# Design review: an antibody Fv against a mycobacterial protein

The target is the pyridoxamine 5'-phosphate oxidase N-terminal domain-containing protein from Mycobacterium sp. MS1601, possibly a single domain of it: MIPVDAVELLSGLNCGVLSTAGTGGRVQSSVVWVAHEAGIPVFSTIEGRLKTRNIRSNPNVSLLVHAVDNPYRYLEVRGRVDFSIDDDNALINSLAMRYLGQPVYTADATGAKRLKGVLHPEKVVWKAA

The starting Fv is: VH: DVQLQESGPSLVKPSQTLSLTCSVTGDSISSGIWSWIRKFPGNRLEYMGYVFYGGYTFYNPSLKSRISITRDTSKNQYYLDLNSVTTEDTATYYCANGSGDYWGQGTLVTVSA VL: DIVLTQSPATLSVTPGNSVSLSCRASQSVLFDLHWYQQKSHESPRLLIKYALFLMSGIPSRFRGRGRGTRFRLSINSVETEDFGMYFCQQSLARNSTFGGGTKLEIK

Co-folded model of the target and the binder:
Amino acid sequence: MIPVDAVELLSGLNCGVLSTAGTGGRVQSSVVWVAHEAGIPVFSTIEGRLKTRNIRSNPNVSLLVHAVDNPYRYLEVRGRVDFSIDDDNALINSLAMRYLGQPVYTADATGAKRLKGVLHPEKVVWKAA
Amino acid sequence: DVQLQESGPSLVKPSQTLSLTCSVTGDSISSGIWSWIRKFPGNRLEYMGYVFYGGYTFYNPSLKSRISITRDTSKNQYYLDLNSVTTEDTATYYCANGSGDYWGQGTLVTVSA
Amino acid sequence: DIVLTQSPATLSVTPGNSVSLSCRASQSVLFDLHWYQQKSHESPRLLIKYALFLMSGIPSRFRGRGRGTRFRLSINSVETEDFGMYFCQQSLARNSTFGGGTKLEIK
């Protein structure tokens, strides 16, 4: 389980680095906004992005979050991701409020389909520095 | 153990600047978020703002640029300046770390002629 | 600003009975809702972090529940040291806010 002190990294202004692997094992990393649901990491993506396609073919990922002001204080969570529809854009709007101070996220292209990625932890690395 | 301690005057006249110091031991203020919170008579709490690494700050918009939060990392202290105070600024002032695990004991500041 | 409404304002209870305190947010704060206890002449004490996480040293009779806009703090079998003020705080927005508090007092 993720310690409560490490959950703090998922609840602030730190960005996550999400690493995914495609069907050839080729690794891709991207920056994501992060949150948690009861200590389980979640992130937002859009259907059709490379990270989303990678996860659909290989759900194993690594999510790394470090404190923006202390790179030696970090959390890495390895595990598998499930997707669900972000109903009423509730997740992306809450993330926009946290990261941008905006109650509604308005930067998506027309027709974008927001997904909630739920990362089920299998291995947790916590550095409390 | 992390400890925070507020210090400063207990009485300030209207129109003056309220200045408080938070002294921190057991952790470095060069990283993390370091906050000021106040409690008014009648038990209402107000988050005033914070200082962050590099000296970046966030201020509660209700304080309308009257507030300044600064730090001195060599002394491991951070500071609150609240300009142009009125009797409505009478409160107990707390410093706290960003996670809310550690609070100072609080200092009552009365604004009175 | 995200407004947190706590109810009831005052809750009278006989020690040994259980209580539940409410905090409602004007918009979703996900799980970024925290509970504090404050006794007279003391600083606030963090009880529950991120809606559900009991802090070290806090008795297991305290329990947090909720998500989104509706949160509760329950105290099973209230003890005499539990009387005092209870506040919720949201940290979803940078402009963090507190609820107005619930006073837990002896009946």

The site spans target helix residues from Val4 to Glu8 and from Ser94 to Arg98, the strand at His36 and Glu37, and loop residues including Ser11, Leu13, Ala38, Val68 and Asp69. VL covers most of this surface, while VH meets Val68 and Asp69.

Binder residues carry a VH or VL label, and numbering is sequential along each chain. All structures and binding effects here come from computation, not experiment. Each mutant is built on and compared with the current lead, the best design so far, which is initially the starting Fv.

## VH and the target loop at Val68 and Asp69

On this prediction, VH Gly32Asn would make binding weaker. The glycine backbone hydrogen-bonds to target Asp69, whereas the asparagine mutant cannot be placed reliably on the target. Glycine may allow a close approach or a backbone shape that a side chain disturbs.

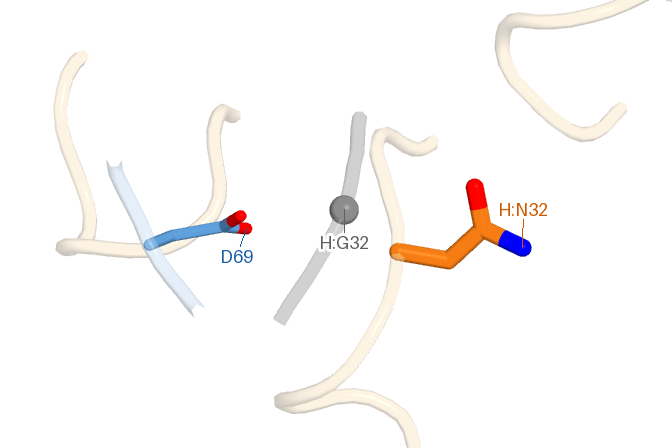
VH Gly32Asn is overlaid on the current lead's pose near target Asp69, with the old residue in gray, the new in orange and the target's in blue. In every panel, a dashed line is a polar contact in that particular model; the description keeps to bonds found in a majority of the models.

Against the target, the VH Phe52Tyr form is predicted to perform worse than the current lead. The phenylalanine rests against target Val68 and Asp69; with tyrosine, the binding geometry becomes uncertain. The only addition is a hydroxyl, which may lack room or a hydrogen-bond partner here.

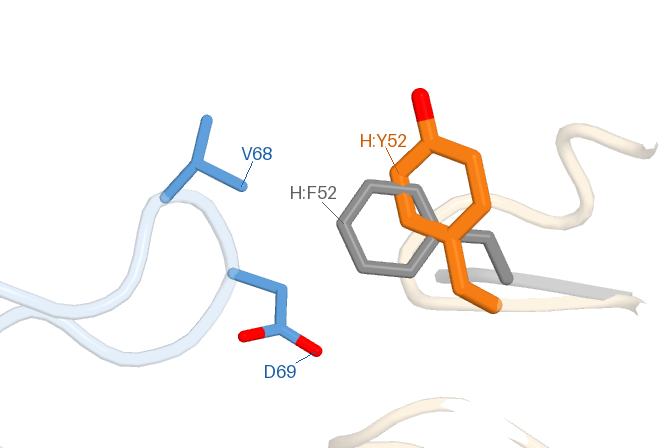
VH Phe52Tyr is overlaid on the current lead's pose beside target Val68 and Asp69.

If VH Phe52Ala and VL Asn95Thr go ahead together, the current lead is expected to remain the better binder. Alanine removes the ring that lies against target Val68 and Asp69, while VL Asn95, in CDR-L3, has no stable target contact to lose. No dependable complex emerges. Lost packing is a plausible cause, but the two edits are not separated.

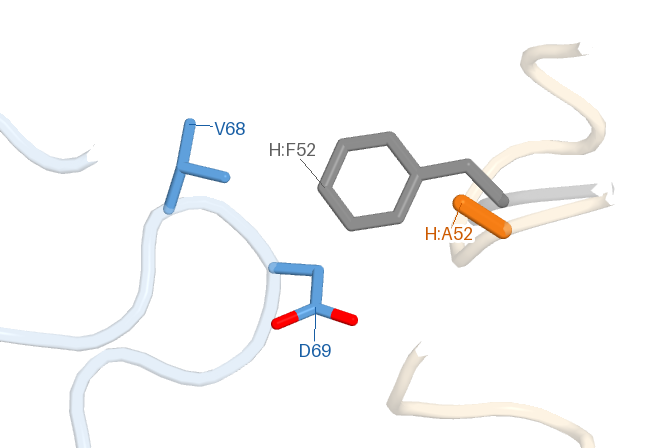
VH Phe52Ala is superimposed on the current lead's pose with target Val68 and Asp69.

## CDR-L1 at the target strand, with the VH loops

All told, the VL Phe31Thr mutant is predicted to bind the target much more strongly. Phenylalanine simply lies against target His36, Glu37 and Ala38. Threonine still touches Glu37 and Ala38, and adds hydrogen bonds to the His36 side chain and the backbones of His36 and Ala38. A small hydroxyl-bearing residue seems to suit these accessible polar groups, which a phenyl ring cannot satisfy.

Elsewhere, VL Asp32 gains a hydrogen bond to target His36, VL Ile2 meets target Met97, and VL Leu92 loses its packing against target Arg98. This mutant becomes the current lead.

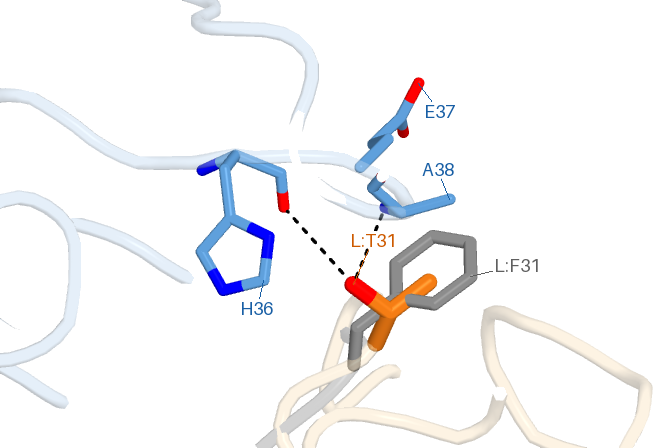
VL Phe31Thr is shown with target His36, Glu37 and Ala38.

The computed binding verdict on VH Tyr53Trp with VL Leu30Asn: greatly worsened. In the current lead, VH Tyr53 contacts target Val68 and Asp69, and VL Leu30 leans on target Leu91 and Ser94. The mutant has no trustworthy placement. Tryptophan may crowd the loop, or asparagine may give up useful nonpolar contact with the helix; either or both could be responsible.

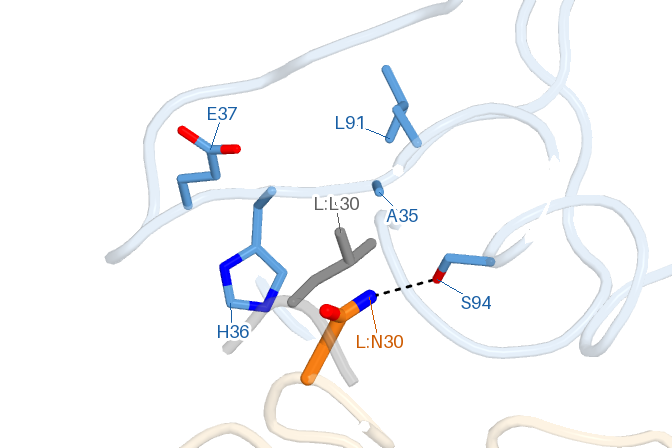
VL Leu30Asn is shown among target Ala35, His36, Glu37, Leu91 and Ser94.

For VH Ser31Thr, predicted binding moves in no clear direction. This CDR-H1 serine only grazes target Asp69, and threonine, with its extra methyl, makes fuller contact. Packing against a charged loop residue apparently adds little here, and the edit is not kept.

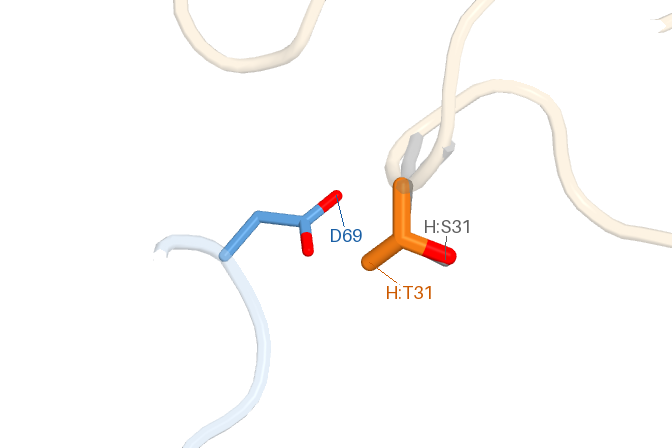
VH Ser31Thr is shown beside target Asp69.

## VL around the target helix bearing Arg98

On this prediction, VL Leu92Tyr would make binding far weaker. The CDR-L3 leucine sits against target Ser94 and Met97, and the tyrosine mutant yields no reliable arrangement. A longer, rigid ring probably fits poorly where leucine lies close to the helix.

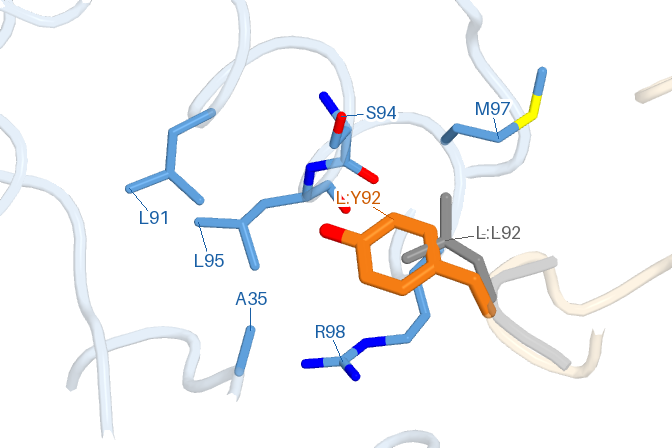
VL Leu92Tyr is shown with nearby target residues, including Ser94, Leu95, Met97 and Arg98.

The VL Asp32Trp form performs far worse than the current lead in modelled binding. Aspartate makes a salt bridge with target Arg98 and a hydrogen bond to target His36, linking helix and strand. With tryptophan, the Fv's placement is uncertain. The likely cost is the loss of negative charge, added bulk in a polar spot, or both.

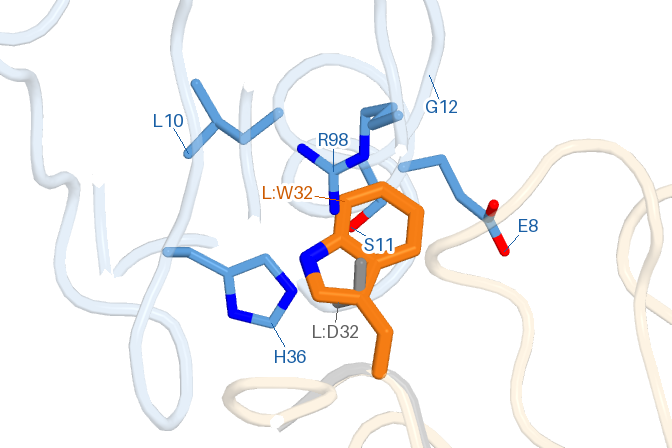
VL Asp32Trp is overlaid on the current lead's pose among target residues including Ser11, His36 and Arg98.

## The CDR-H2 periphery and the VL flanks

If VH Thr57Asn goes ahead, the current lead is expected to be outperformed as a binder. Neither residue at this CDR-H2 position holds a steady contact with the target, so the contacts do not explain the gain. The edit joins VL Phe31Thr in the current lead.

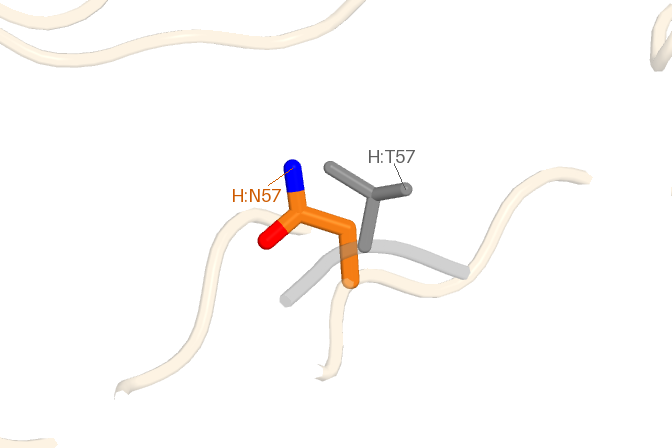
VH Thr57Asn is shown with no target residue near enough to draw.

Overall, the mutant carrying VL Leu30Ile and VL Leu52Phe is predicted to bind about as well as the current lead. VL residue 30 keeps target Ser94 and trades Leu91 for Glu37, while VL residue 52 touches target Ala38 in either form. VL Lys49 also gains a salt bridge to target Glu8, with no evident net benefit. These hydrophobic swaps appear tolerated as a pair, but neither is carried forward.

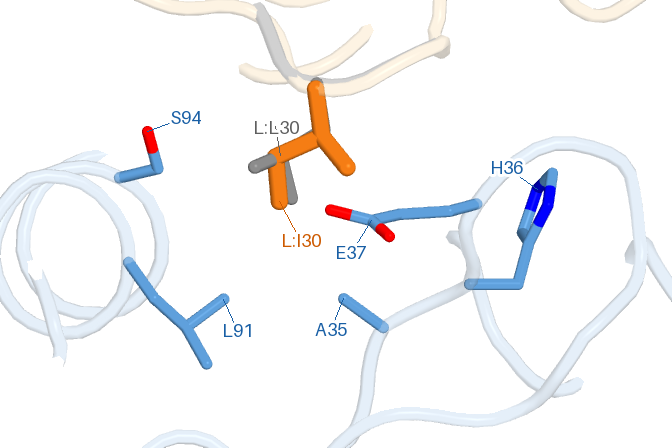
VL Leu30Ile is shown with target Ala35, His36, Glu37, Leu91 and Ser94.

The predicted binding verdict on VH Ser99Thr with VL Leu30Phe: much worse. VH Ser99, in CDR-H3, only brushes target Glu8, while VL Leu30 contacts target Leu91 and Ser94. The mutant's own contacts cannot be read with confidence. A preference for a medium aliphatic residue at VL position 30 would fit the asparagine, isoleucine and phenylalanine results, but each comes with a second edit, so this remains an inference.

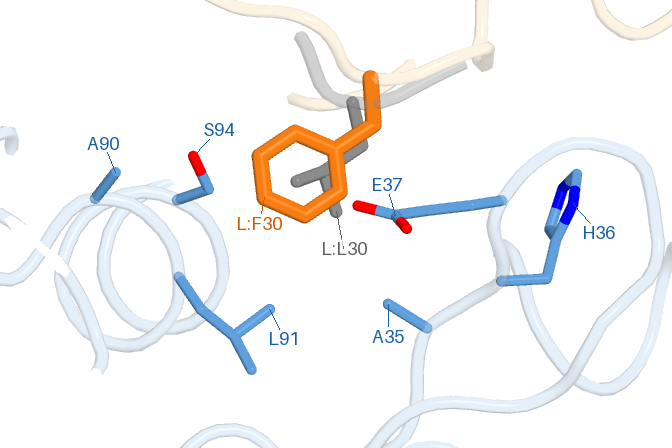
VL Leu30Phe is shown among target Ala35, His36, Glu37, Ala90, Leu91 and Ser94.

## The VL loops between the target helices

For VL Asn95Pro, the direction of predicted binding is downward. Neither residue makes a lasting target contact. Next door, VL Arg94 loses its contact with target Leu13, while target Glu8 gains a salt bridge from VL Lys49 and a hydrogen bond from VL Tyr50. Asparagine may help shape CDR-L3, which would also be consistent with the earlier mutant containing VL Asn95Thr. The edit is dropped.

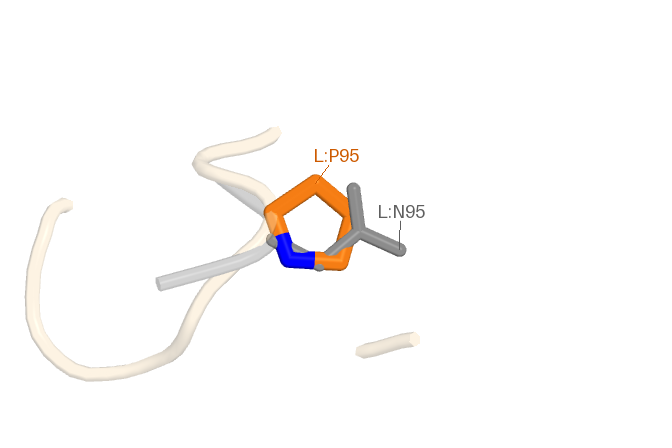
VL Asn95Pro is shown with no target residue within drawing range.

On this prediction, VL Asp32Glu with VL Ser91Pro would make binding stronger. Glutamate keeps the salt bridge to target Arg98 and the hydrogen bond to His36, adds a hydrogen bond to Ser11, and lies against both Ser11 and Arg98. VL Ser91 skims target Ser11, and proline makes only glancing contact with Ser11 and Arg98. The VL Leu92 backbone gains a hydrogen bond to target Arg98, while VL Tyr50 loses contact with target Val4.

The longer acid may reach its partners better, and proline may steady CDR-L3, but neither edit is tested alone. Both enter the current lead.

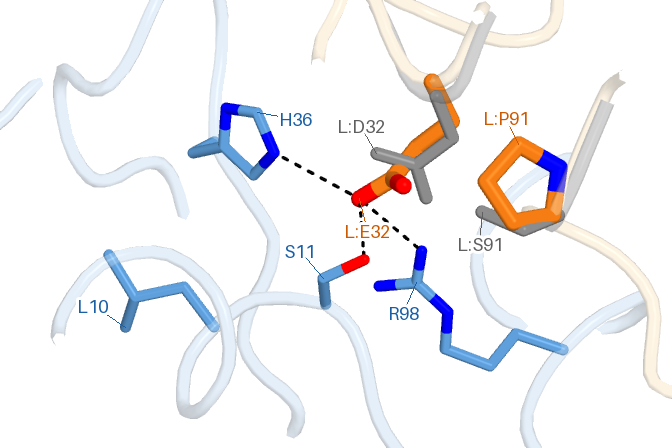
VL Asp32Glu and VL Ser91Pro are shown with target Leu10, Ser11, His36 and Arg98.

Against the target, the VL Phe53His form is predicted to perform on a par with the current lead. This CDR-L2 phenylalanine covers target Val4, Ala38 and Gly39; histidine keeps only Val4, and VL Leu52 also loses Ala38. In possible compensation, VL Tyr50 regains target Val4 and VL Arg94 hydrogen-bonds to the backbone of target Tyr99. The current lead stays unchanged.

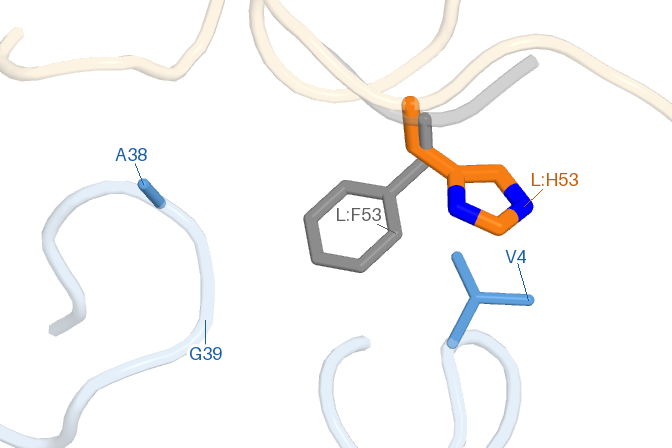
VL Phe53His is shown with target Val4, Ala38 and Gly39.

## The whole interface

The best design overall is: VH: DVQLQESGPSLVKPSQTLSLTCSVTGDSISSGIWSWIRKFPGNRLEYMGYVFYGGYNFYNPSLKSRISITRDTSKNQYYLDLNSVTTEDTATYYCANGSGDYWGQGTLVTVSA VL: DIVLTQSPATLSVTPGNSVSLSCRASQSVLTELHWYQQKSHESPRLLIKYALFLMSGIPSRFRGRGRGTRFRLSINSVETEDFGMYFCQQPLARNSTFGGGTKLEIK

It carries VH Thr57Asn, VL Phe31Thr, VL Asp32Glu and VL Ser91Pro. Its interface is modelled with confidence, and its predicted binding is far better than that of the starting Fv.

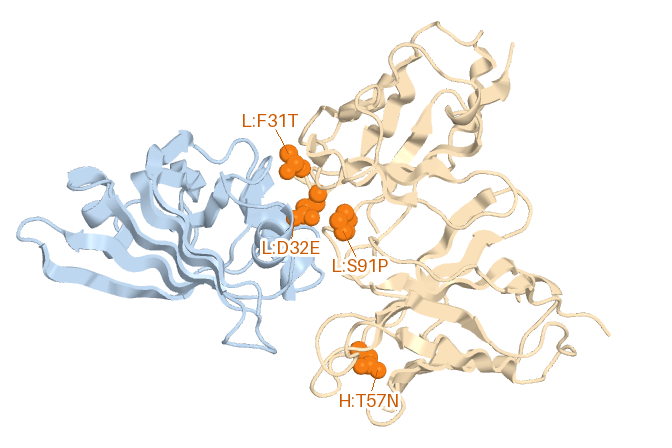
The final complex shows the target in pale blue, the binder in pale orange and the side chains that differ from the start as orange spheres.

The predictions favor a polar center on VL. Position 31 does well with a small hydrogen-bonding residue, threonine, which in the final design bonds to the backbone of target Ala38. VL position 32 suits an acid facing target His36 and Arg98, with glutamate alongside VL Pro91 the best combination tried.

Around that center, the predictions favor medium aliphatic side chains at VL positions 30 and 92 against the target helix, while VL position 53 accepts phenylalanine or histidine. On VH, they favor keeping Gly32, Phe52 and, less certainly, Tyr53 at target Val68 and Asp69, plus Asn57 away from the contact surface.

The choices to avoid are large aromatics at VL positions 31, 32, 92 and probably 30, proline at VL position 95, asparagine at VH position 32 and tyrosine at VH position 52. An extra contact alone is a poor guide: new bonds to target Glu8 appear only in mutants with unchanged or weaker predicted binding.